# An antibody Fv against ER membrane protein complex subunit 2

The starting design is an antibody Fv that sits across a mostly helical surface of ER membrane protein complex subunit 2 from Protostomia, or possibly one domain of that protein. All structures and effects on binding described here are computed from a model, not measured.

Target: MSDFEAWNKLADLYLYECDYKHAAFCMEEMILSNPSNHLYYQRYAEIKYTEGGTENLELARAYYSQACLLCPNNLRSLYGLLLVSQ

Starting design: VH: EVKLEESGGGLVQPGGSLKLSCAASGFTFSSYRMSWVRQTPDKRLELVAATGPYGGGTYYPDSVKGRFTISRDRAKNTLYLQMSSLKSEDTAMYYCTRADETYILLLAYWGQGTLVTVSA VL: DIVMTQSQKFMSTSVGDRVTVTCKASQNVNVLLAWYQQKPGQSPKGLIYSATNRASGVPDRFIGSGSGTDFTLTISNVQSGDLAEYFCQQVSNRLYTFGAGTKLELK

Modelled complex:
């Protein structure tokens, strides 16, 4: 099993258990392994948005924004950015 | 205030070994990705090792892979670079770096550097 | 491998001027481009991430732009403290390759 596949499976497991901190950690490793994949930034942002709190919402904004910069057609991240800005 | 202080540089012969240390303070040591970046005499910068908060995402470029090892001692808040089989091309100023609080791909904090000279 | 080219090794300027430092990537890096400043005798300092965003504490006169392969760092109203070497860095893959640097000097 590749390191990418292991991290991705761990993220899914943590999300199933609602362990948002560890799920976000897994997404950080996936970003570092493939920084060009805008979907990893989107998923990180969604995890932080769901976890909530002022610091996590600021992270969600930053990473939704990054996903949109990488891929302007990422409509989920654009919608997420609008939501976190309210 | 984030502080990074490198030490352990010096003169070493080709084929030799050296262990660099980076004493860290002013932040939660275990929470951040950290890296070693070297600057050769011609001022070129090269990331030579990186590691995540718990050892995940450890990376070495081919130029040093198998010869350099990055590690942490969390009890001492210290980052290490173990270097072996040193070559003249490894002569450089070695910087300890820490990722930004938000943007993990930005090397936001740098120490003063420690000089490694590999010469016969 | 991604090669980062800063075609000008040296640039001369005067306090108060506007200067533009360029950086080219050998392949598309999207916006995954950072800029670093290194003043004489000092370690590097992060200036720009994601091609256009200033790091914390960086003055507004530092303006990053570009995407894909062509990037610029523009310094408006140059101050004496801005006389430094500037490095671009791609972060689109794990090589995290730096450019060779552009040294900004006083005329």
């Amino acid at each position: 099993m590749s390191d990418f596949e292991a991290w991705n499976k761990l993220a899914d497991l943590y999300l199933y258990e609602c362990d948002y901190k560890h799920a976000a950690f897994c997404m950080e490793e996936m970003i570092l392994s493939n920084p060009s994949n805008h979907l990893y930034y989107q998923r990180y942002a969604e995890i932080k948005y769901t976890e909530g709190g002022t610091e996590n919402l600021e992270l969600a904004r930053a990473y939704y924004s990054q996903a949109c910069l990488l891929c302007p057609n990422n409509l989920r991240s654009l919608y997420g950015l609008l939501l976190v800005s309210q | 205030e984030v502080k990074l202080e490198e030490s352990g540089g010096g003169l070493v012969q080709p084929g030799g070994s050296l262990k660099l240390s980076c004493a860290a303070s002013g932040f939660t040591f275990s929470s951040y990705r950290m890296s070693w970046v070297r600057q050769t005499p011609d001022k070129r910068l090269e990331l030579v090792a990186a590691t995540g908060p718990y050892g995940g995402g450890t990376y070495y470029p081919d130029s040093v892979k198998g010869r350099f090892t990055i590690s942490r001692d969390r009890a001492k808040n210290t980052l290490y670079l173990q270097m072996s089989s040193l070559k003249s091309e490894d002569t450089a100023m070695y910087y300890c770096t820490r990722a930004d609080e938000t943007y993990i791909l930005l090397l936001a904090y740098w120490g003063q550097g420690t000089l490694v000279t590999v010469s016969a | 491998d991604i090669v980062m080219t800063q075609s000008q090794k040296f640039m001369s300027t005067s306090v108060g001027d506007r200067v533009t430092v360029t950086c080219k990537a050998s392949q598309n890096v999207n916006v995954l481009l950072a800029w670093y400043q290194q003043k004489p005798g000092q370690s590097p300092k992060g200036l720009i991430y994601s091609a256009t965003n200033r790091a914390s504490g960086v003055p507004d006169r530092f303006i990053g732009s570009g995407s894909g392969t062509d990037f610029t760092l523009t310094i408006s109203n140059v101050q004496s403290g801005d006389l430094a070497e500037y490095f671009c860095q791609q972060v689109s893959n794990r090589l995290y390759t730096f450019g060779a640097g552009t040294k900004l000097e006083l005329k």

Numbering runs sequentially along each chain, and antibody residues are marked heavy or light. Heavy CDR2 meets target F25 and E29, and heavy R33 rests on target L32. In heavy CDR3, T102 reaches target L59 and Y63, while heavy I104 lies against target E28, I31 and L32. Light CDR1 covers target P35, S36, L69 and L70, and light S50 hydrogen-bonds to target Q66. This design is the first baseline.

Trial 1. Heavy I104→M / light V91→F / light R94→L changes the isoleucine on target E28, I31 and L32, a valine grazing target P35, and an arginine against target S33. The variant greatly underperforms in silico and is dropped. No reliable bound arrangement emerges. A more flexible methionine or a bulky phenylalanine could spoil the fit, but the effects cannot be separated.

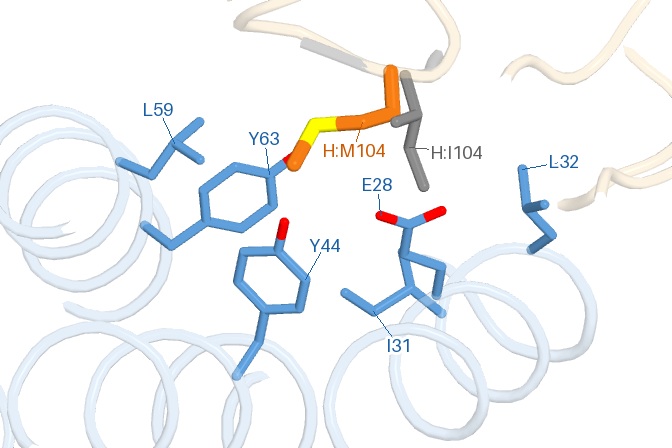
Heavy I104→M is overlaid on the baseline pose near target E28, I31, L32 and Y63, with the old side chain gray, the new one orange and target residues blue. Here and below, any dashes link polar atoms that lie close in one sampled model; only those that persist from model to model count as bonds in the text.

Trial 2. Heavy S31→N replaces a CDR1 serine that has no consistent contact with the target. Predicted binding is essentially unchanged, and the baseline keeps serine. Asparagine finds no steady partner either, which probably explains why this polar exchange matters little.

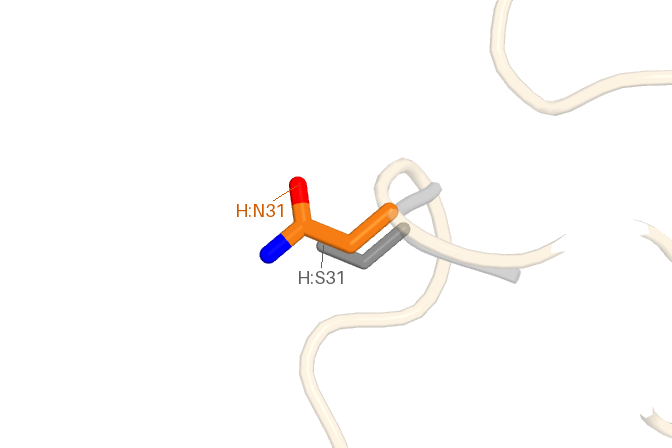
Heavy S31→N is shown with no target residue near enough to draw.

Trial 3. Heavy Y103→V removes a CDR3 ring that only brushes target A62 and Y63. The mutation is predicted to be harmless, though it is not adopted. Valine makes no lasting contact, suggesting that the ring contributes little despite lying between two interface residues.

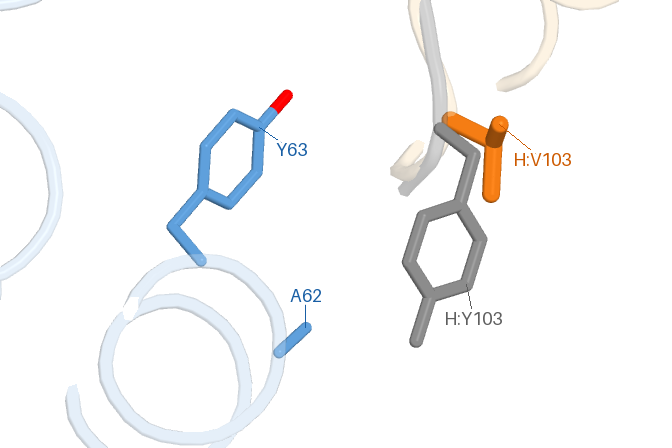
Heavy Y103→V is shown beside target A62 and Y63.

Trial 4. Heavy G57→A / heavy E101→L / light V91→S alters a glycine whose backbone hydrogen-bonds to target E29, a glutamate at the edge of target L59, and the valine near target P35. Predicted binding is improved, and all three mutations enter the baseline. Heavy L101 packs against target L59 and makes a backbone hydrogen bond to target Y63, taking over both roles from heavy T102. Heavy I104 trades target E28 for Y41, Y63 and Q66. Heavy A57 loses the hydrogen bond and only skims target W7 and E29, while light S91 remains marginal. Leucine plausibly suits the nonpolar target L59 better than a carboxylate does, although no trial isolates it.

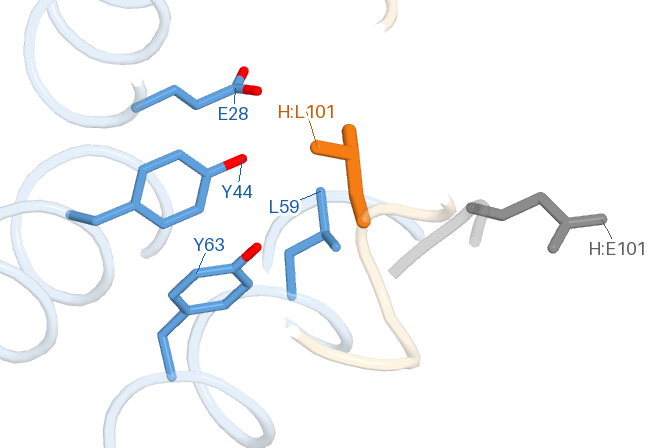
Heavy E101→L is shown with target E28, Y44, L59 and Y63.

Trial 5. Heavy R33→W / heavy L101→M / light R94→W replaces the arginine resting on target L32, the leucine at target L59 and Y63, and an arginine now just grazing target L32. The set is predicted to be very damaging and is discarded. The pose shifts: both tryptophans cover target I31 and L32, heavy W33 hydrogen-bonds to target Y63, and heavy M101 lies on target E58. Light N30, L32 and S50 lose contacts with target L70, P35 and Q66, respectively. The large rings may gain local packing at the expense of the light chain's seating.

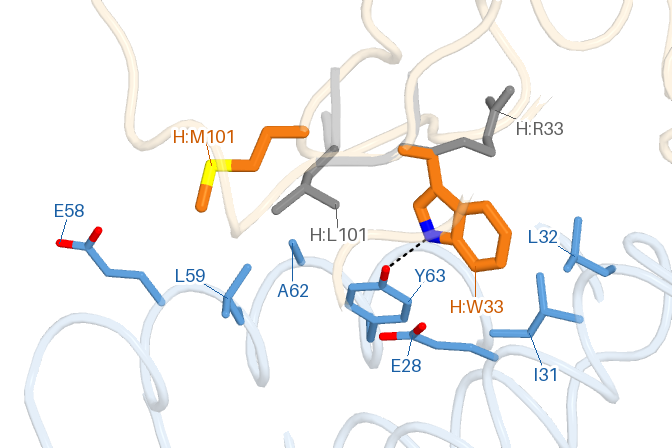
Heavy R33→W / heavy L101→M is shown near target I31, L32, E58, L59 and Y63, with the baseline antibody overlaid on the new pose.

Trial 6. Heavy R33→W / heavy T102→S / heavy L105→I changes the arginine on target L32, a threonine loosely touching target L59 and A62, and a leucine skirting target I31, L32, P35 and Y41. Predicted binding is sharply reduced, so the baseline stands. The antibody cannot be placed with confidence. Tryptophan, shared with the previous trial, is a suspect, but the other mutations could also reshape heavy CDR3.

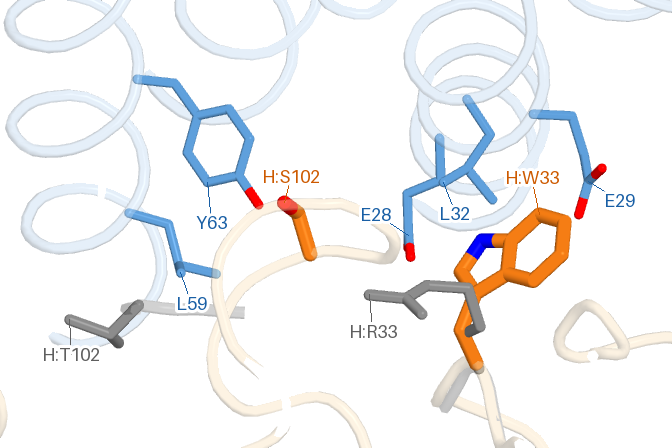
Heavy R33→W / heavy T102→S is overlaid on the baseline pose near target E28, E29, L32, L59 and Y63.

Trial 7. Heavy G56→L / light S50→A / light S92→N replaces a glycine close to target W7 and E29, the serine bonded to target Q66, and a serine brushing target P35 and S36. Together they are predicted to be very harmful, and none is kept. The modelled complex is too uncertain to assign contacts. Alanine lacks the hydroxyl for bonding to target Q66, and leucine may strain a glycine turn; either could contribute.

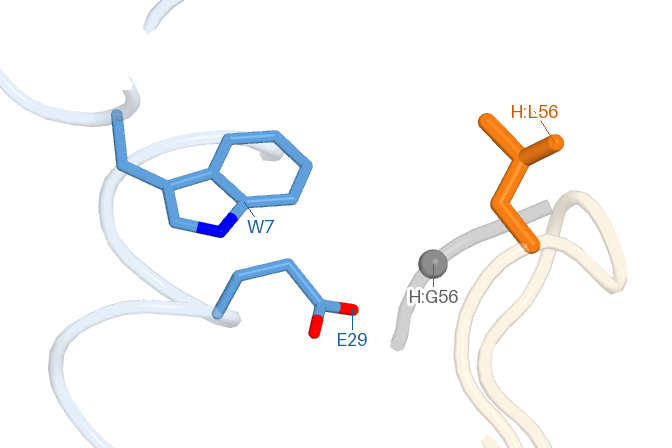
Heavy G56→L is shown with target W7 and E29.

Trial 8. Light V31→L lengthens a side chain lying against target L69. This variant underperforms in silico, and valine stays. Leucine still meets target L69, but light N30 loses its packing on target L70. New contacts from heavy L105 to target E28 and L32, and from light R94 to the backbone of target E29, do not compensate. Moving the side-chain branch away from the backbone may unsettle light CDR1.

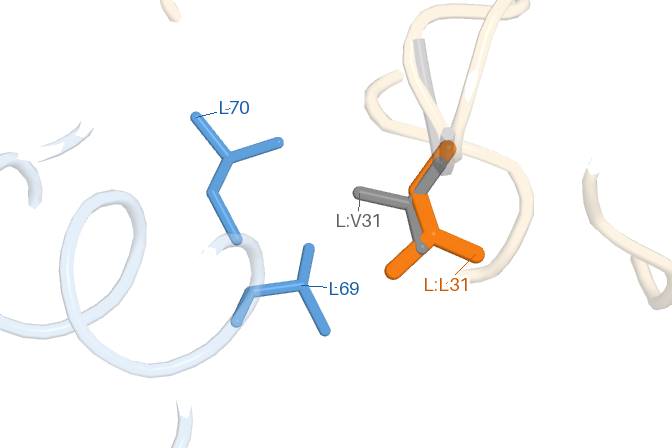
Light V31→L is shown beside target L69 and L70.

Trial 9. Light L32→K puts a charge where leucine nestles among target P35, S36 and L70. Predicted binding is greatly reduced, and the mutation is rejected. No dependable pose remains. The likely cost is burying a charged amine in a largely nonpolar site while giving up leucine's branched shape.

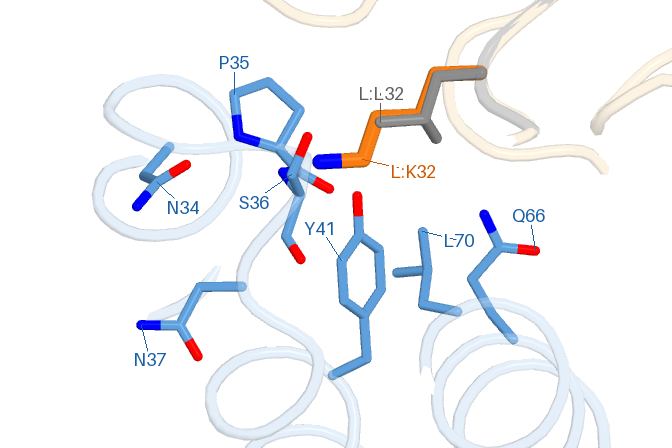
Light L32→K is overlaid on the baseline pose among target P35, S36, Y41, Q66 and L70.

Trial 10. Heavy R33→I swaps the arginine on target L32 for a shorter, uncharged residue. It is predicted to be tolerated, with no clear gain, so arginine remains. Isoleucine keeps that contact, while heavy Y54 picks up target C26 and heavy L105 settles on target I31. The position seems to supply nonpolar packing, with little need for charge.

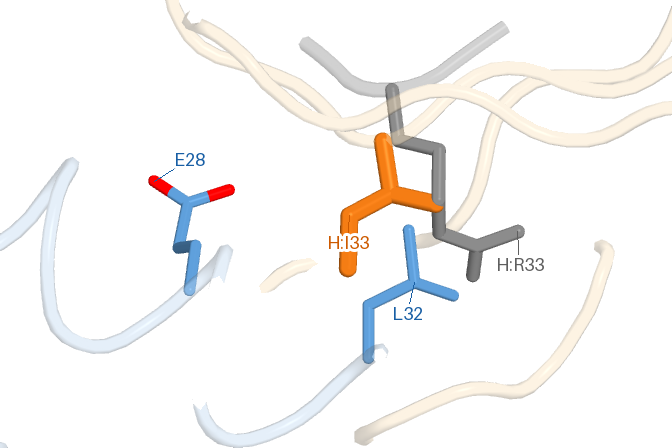
Heavy R33→I is shown with target E28 and L32.

Trial 11. Heavy G52→A adds a methyl group to a residue in faint contact with target E29. The mutation is predicted to be harmful and is left out. Alanine touches target E29 just as faintly, so the contacts do not explain the result. Heavy CDR2 may need glycine's small size or backbone freedom here.

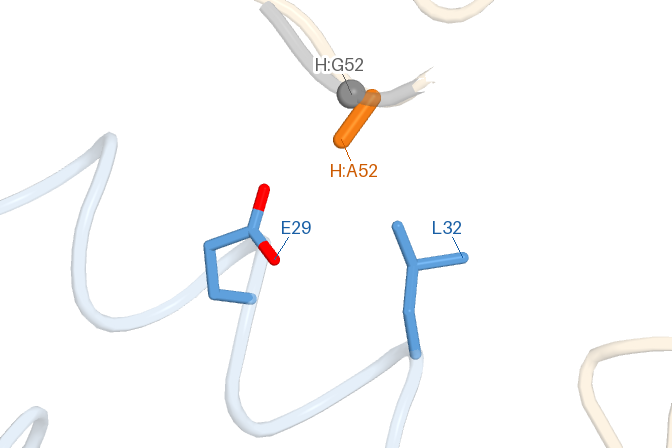
Heavy G52→A is shown near target E29 and L32.

Trial 12. Heavy L101→P / heavy T102→W / light L32→I changes the leucine at target L59 and Y63, the threonine near target L59 and A62, and the leucine on target P35, S36 and L70. The combination underperforms in silico by a wide margin and is set aside. Heavy P101 keeps the backbone bond to target Y63 but loses target L59, which heavy W102 now covers along with target E58. Light I32 retains only target P35. Thinner packing at both former leucines is a plausible cause, though their shares are unknown.

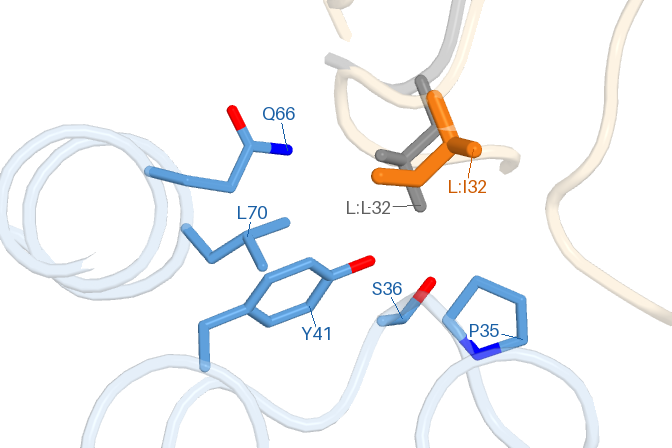
Light L32→I is shown with target P35, S36, Y41, Q66 and L70.

Trial 13. Heavy S31→A / heavy Y54→A / heavy I104→A trims two residues currently against target F25 and the isoleucine spanning target Y41, A62, Y63 and Q66. This is predicted to be severely damaging, and the baseline is retained. The variant has no trustworthy placement. Stripping large side chains from two separate patches probably removes too much buried surface.

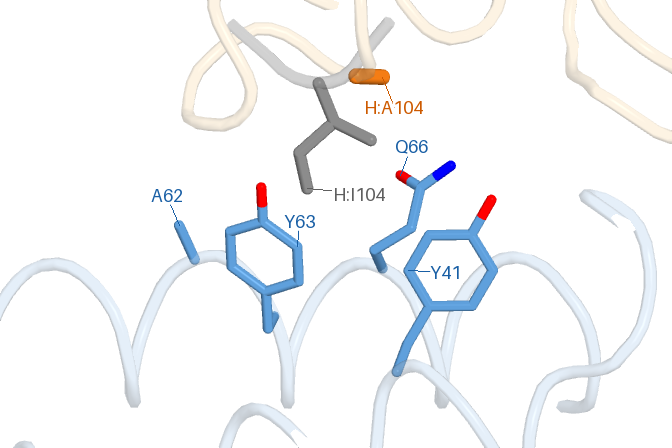
Heavy I104→A is overlaid on the baseline pose near target Y41, A62, Y63 and Q66.

Trial 14. Light V31→I adds one carbon to the valine on target L69. The variant outperforms the baseline in silico and replaces it. Isoleucine reaches both target L69 and L70. Unlike leucine in trial 8, it preserves valine's branch at the beta carbon, so it probably extends the packing without disturbing the loop.

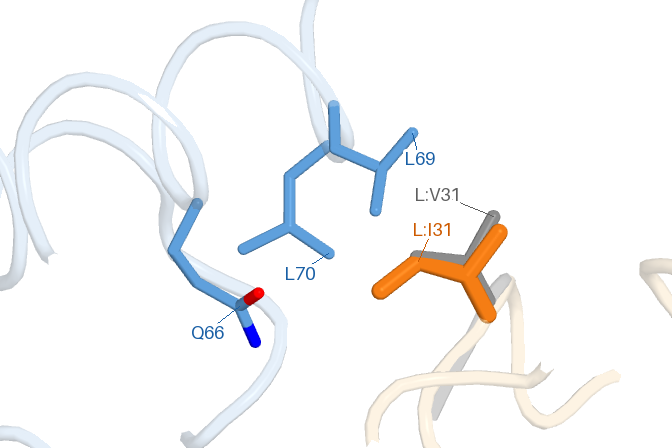
Light V31→I is shown beside target Q66, L69 and L70.

Trial 15. Heavy S31→A / heavy G56→P / heavy L101→F replaces a serine now grazing target K21 and F25, the glycine near target W7 and E29, and the leucine at target L59 and Y63. Predicted binding is much reduced, and nothing carries forward. Heavy A31 and P56 make no steady contacts. Heavy F101 lies against target E28 and Y63, without the backbone bond or the packing on target L59. The ring may fit poorly in leucine's place, and proline may also distort heavy CDR2.

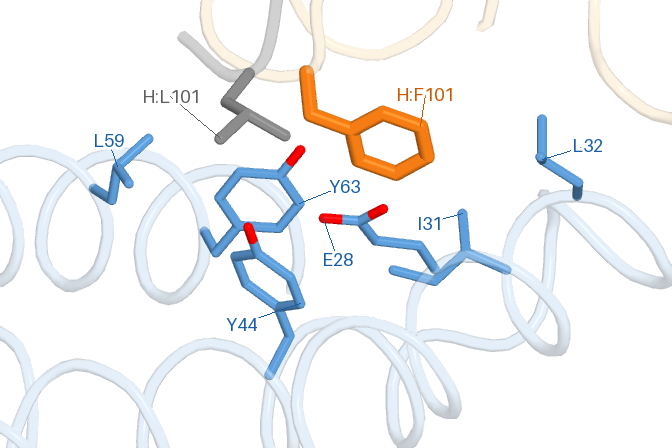
Heavy L101→F is shown among target E28, I31, L32, Y44, L59 and Y63.

Trial 16. Heavy R33→Y / heavy A57→S / light S92→A alters the arginine on target L32, the alanine skimming target W7 and E29, and the serine near target P35 and S36. The trio is predicted to be highly damaging, leaving the baseline in place. Heavy Y33 keeps target L32 and adds a hydrogen bond to target E29. However, heavy L101, heavy I104 and light N30 lose their packing on target L59, Q66 and L70, respectively. As in trial 5, an aromatic residue here may disrupt distant contacts, though it is never tested alone.

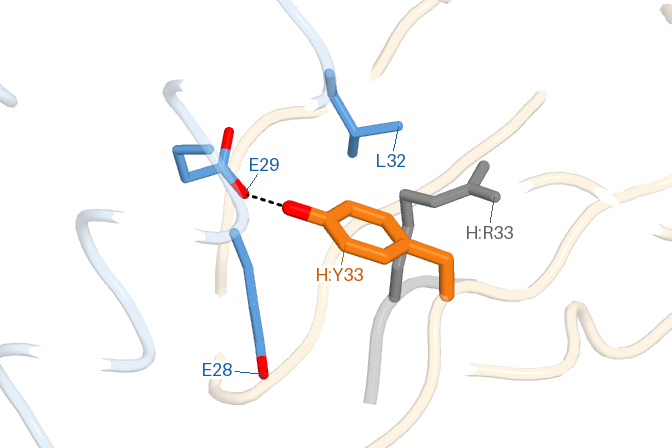
Heavy R33→Y is shown with target E28, E29 and L32.

The best design is that of trial 14, carrying heavy G57→A / heavy E101→L / light V31→I / light V91→S. It far outperforms the starting design in silico, and its interface is predicted with confidence.

Final design: VH: EVKLEESGGGLVQPGGSLKLSCAASGFTFSSYRMSWVRQTPDKRLELVAATGPYGGATYYPDSVKGRFTISRDRAKNTLYLQMSSLKSEDTAMYYCTRADLTYILLLAYWGQGTLVTVSA VL: DIVMTQSQKFMSTSVGDRVTVTCKASQNVNILLAWYQQKPGQSPKGLIYSATNRASGVPDRFIGSGSGTDFTLTISNVQSGDLAEYFCQQSSNRLYTFGAGTKLELK

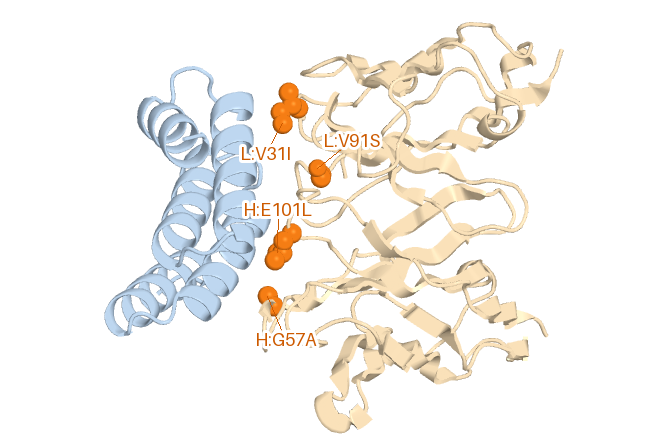
The final complex is shown with the target pale blue, the antibody pale orange and the side chains that differ from the start as orange spheres.

The predictions favor closely fitted, medium-sized hydrophobic side chains on this target. On the heavy chain, that means L101 against target L59 with its backbone bonded to target Y63, I104 against target Y41, Y63 and Q66, and the rings of P53 and Y54 over target F25. Either arginine or isoleucine at heavy 33 can cover target L32. On the light chain, they favor beta-branched I31 across target L69 and L70, and leucine at light 32 among target P35, S36 and L70. The best model also keeps light N30 on target L70 and light S50 bonded to target Q66.

Single mutations argue against lysine at light 32, leucine at light 31 and alanine at heavy 52. Aromatics at heavy 33, replacements for heavy G56, L101 or I104, and loss of the light S50 hydroxyl also look unfavorable, though only on the evidence of combined mutations. Extra local contacts are not predicted to help when they come at the cost of packing on target L59 or L70.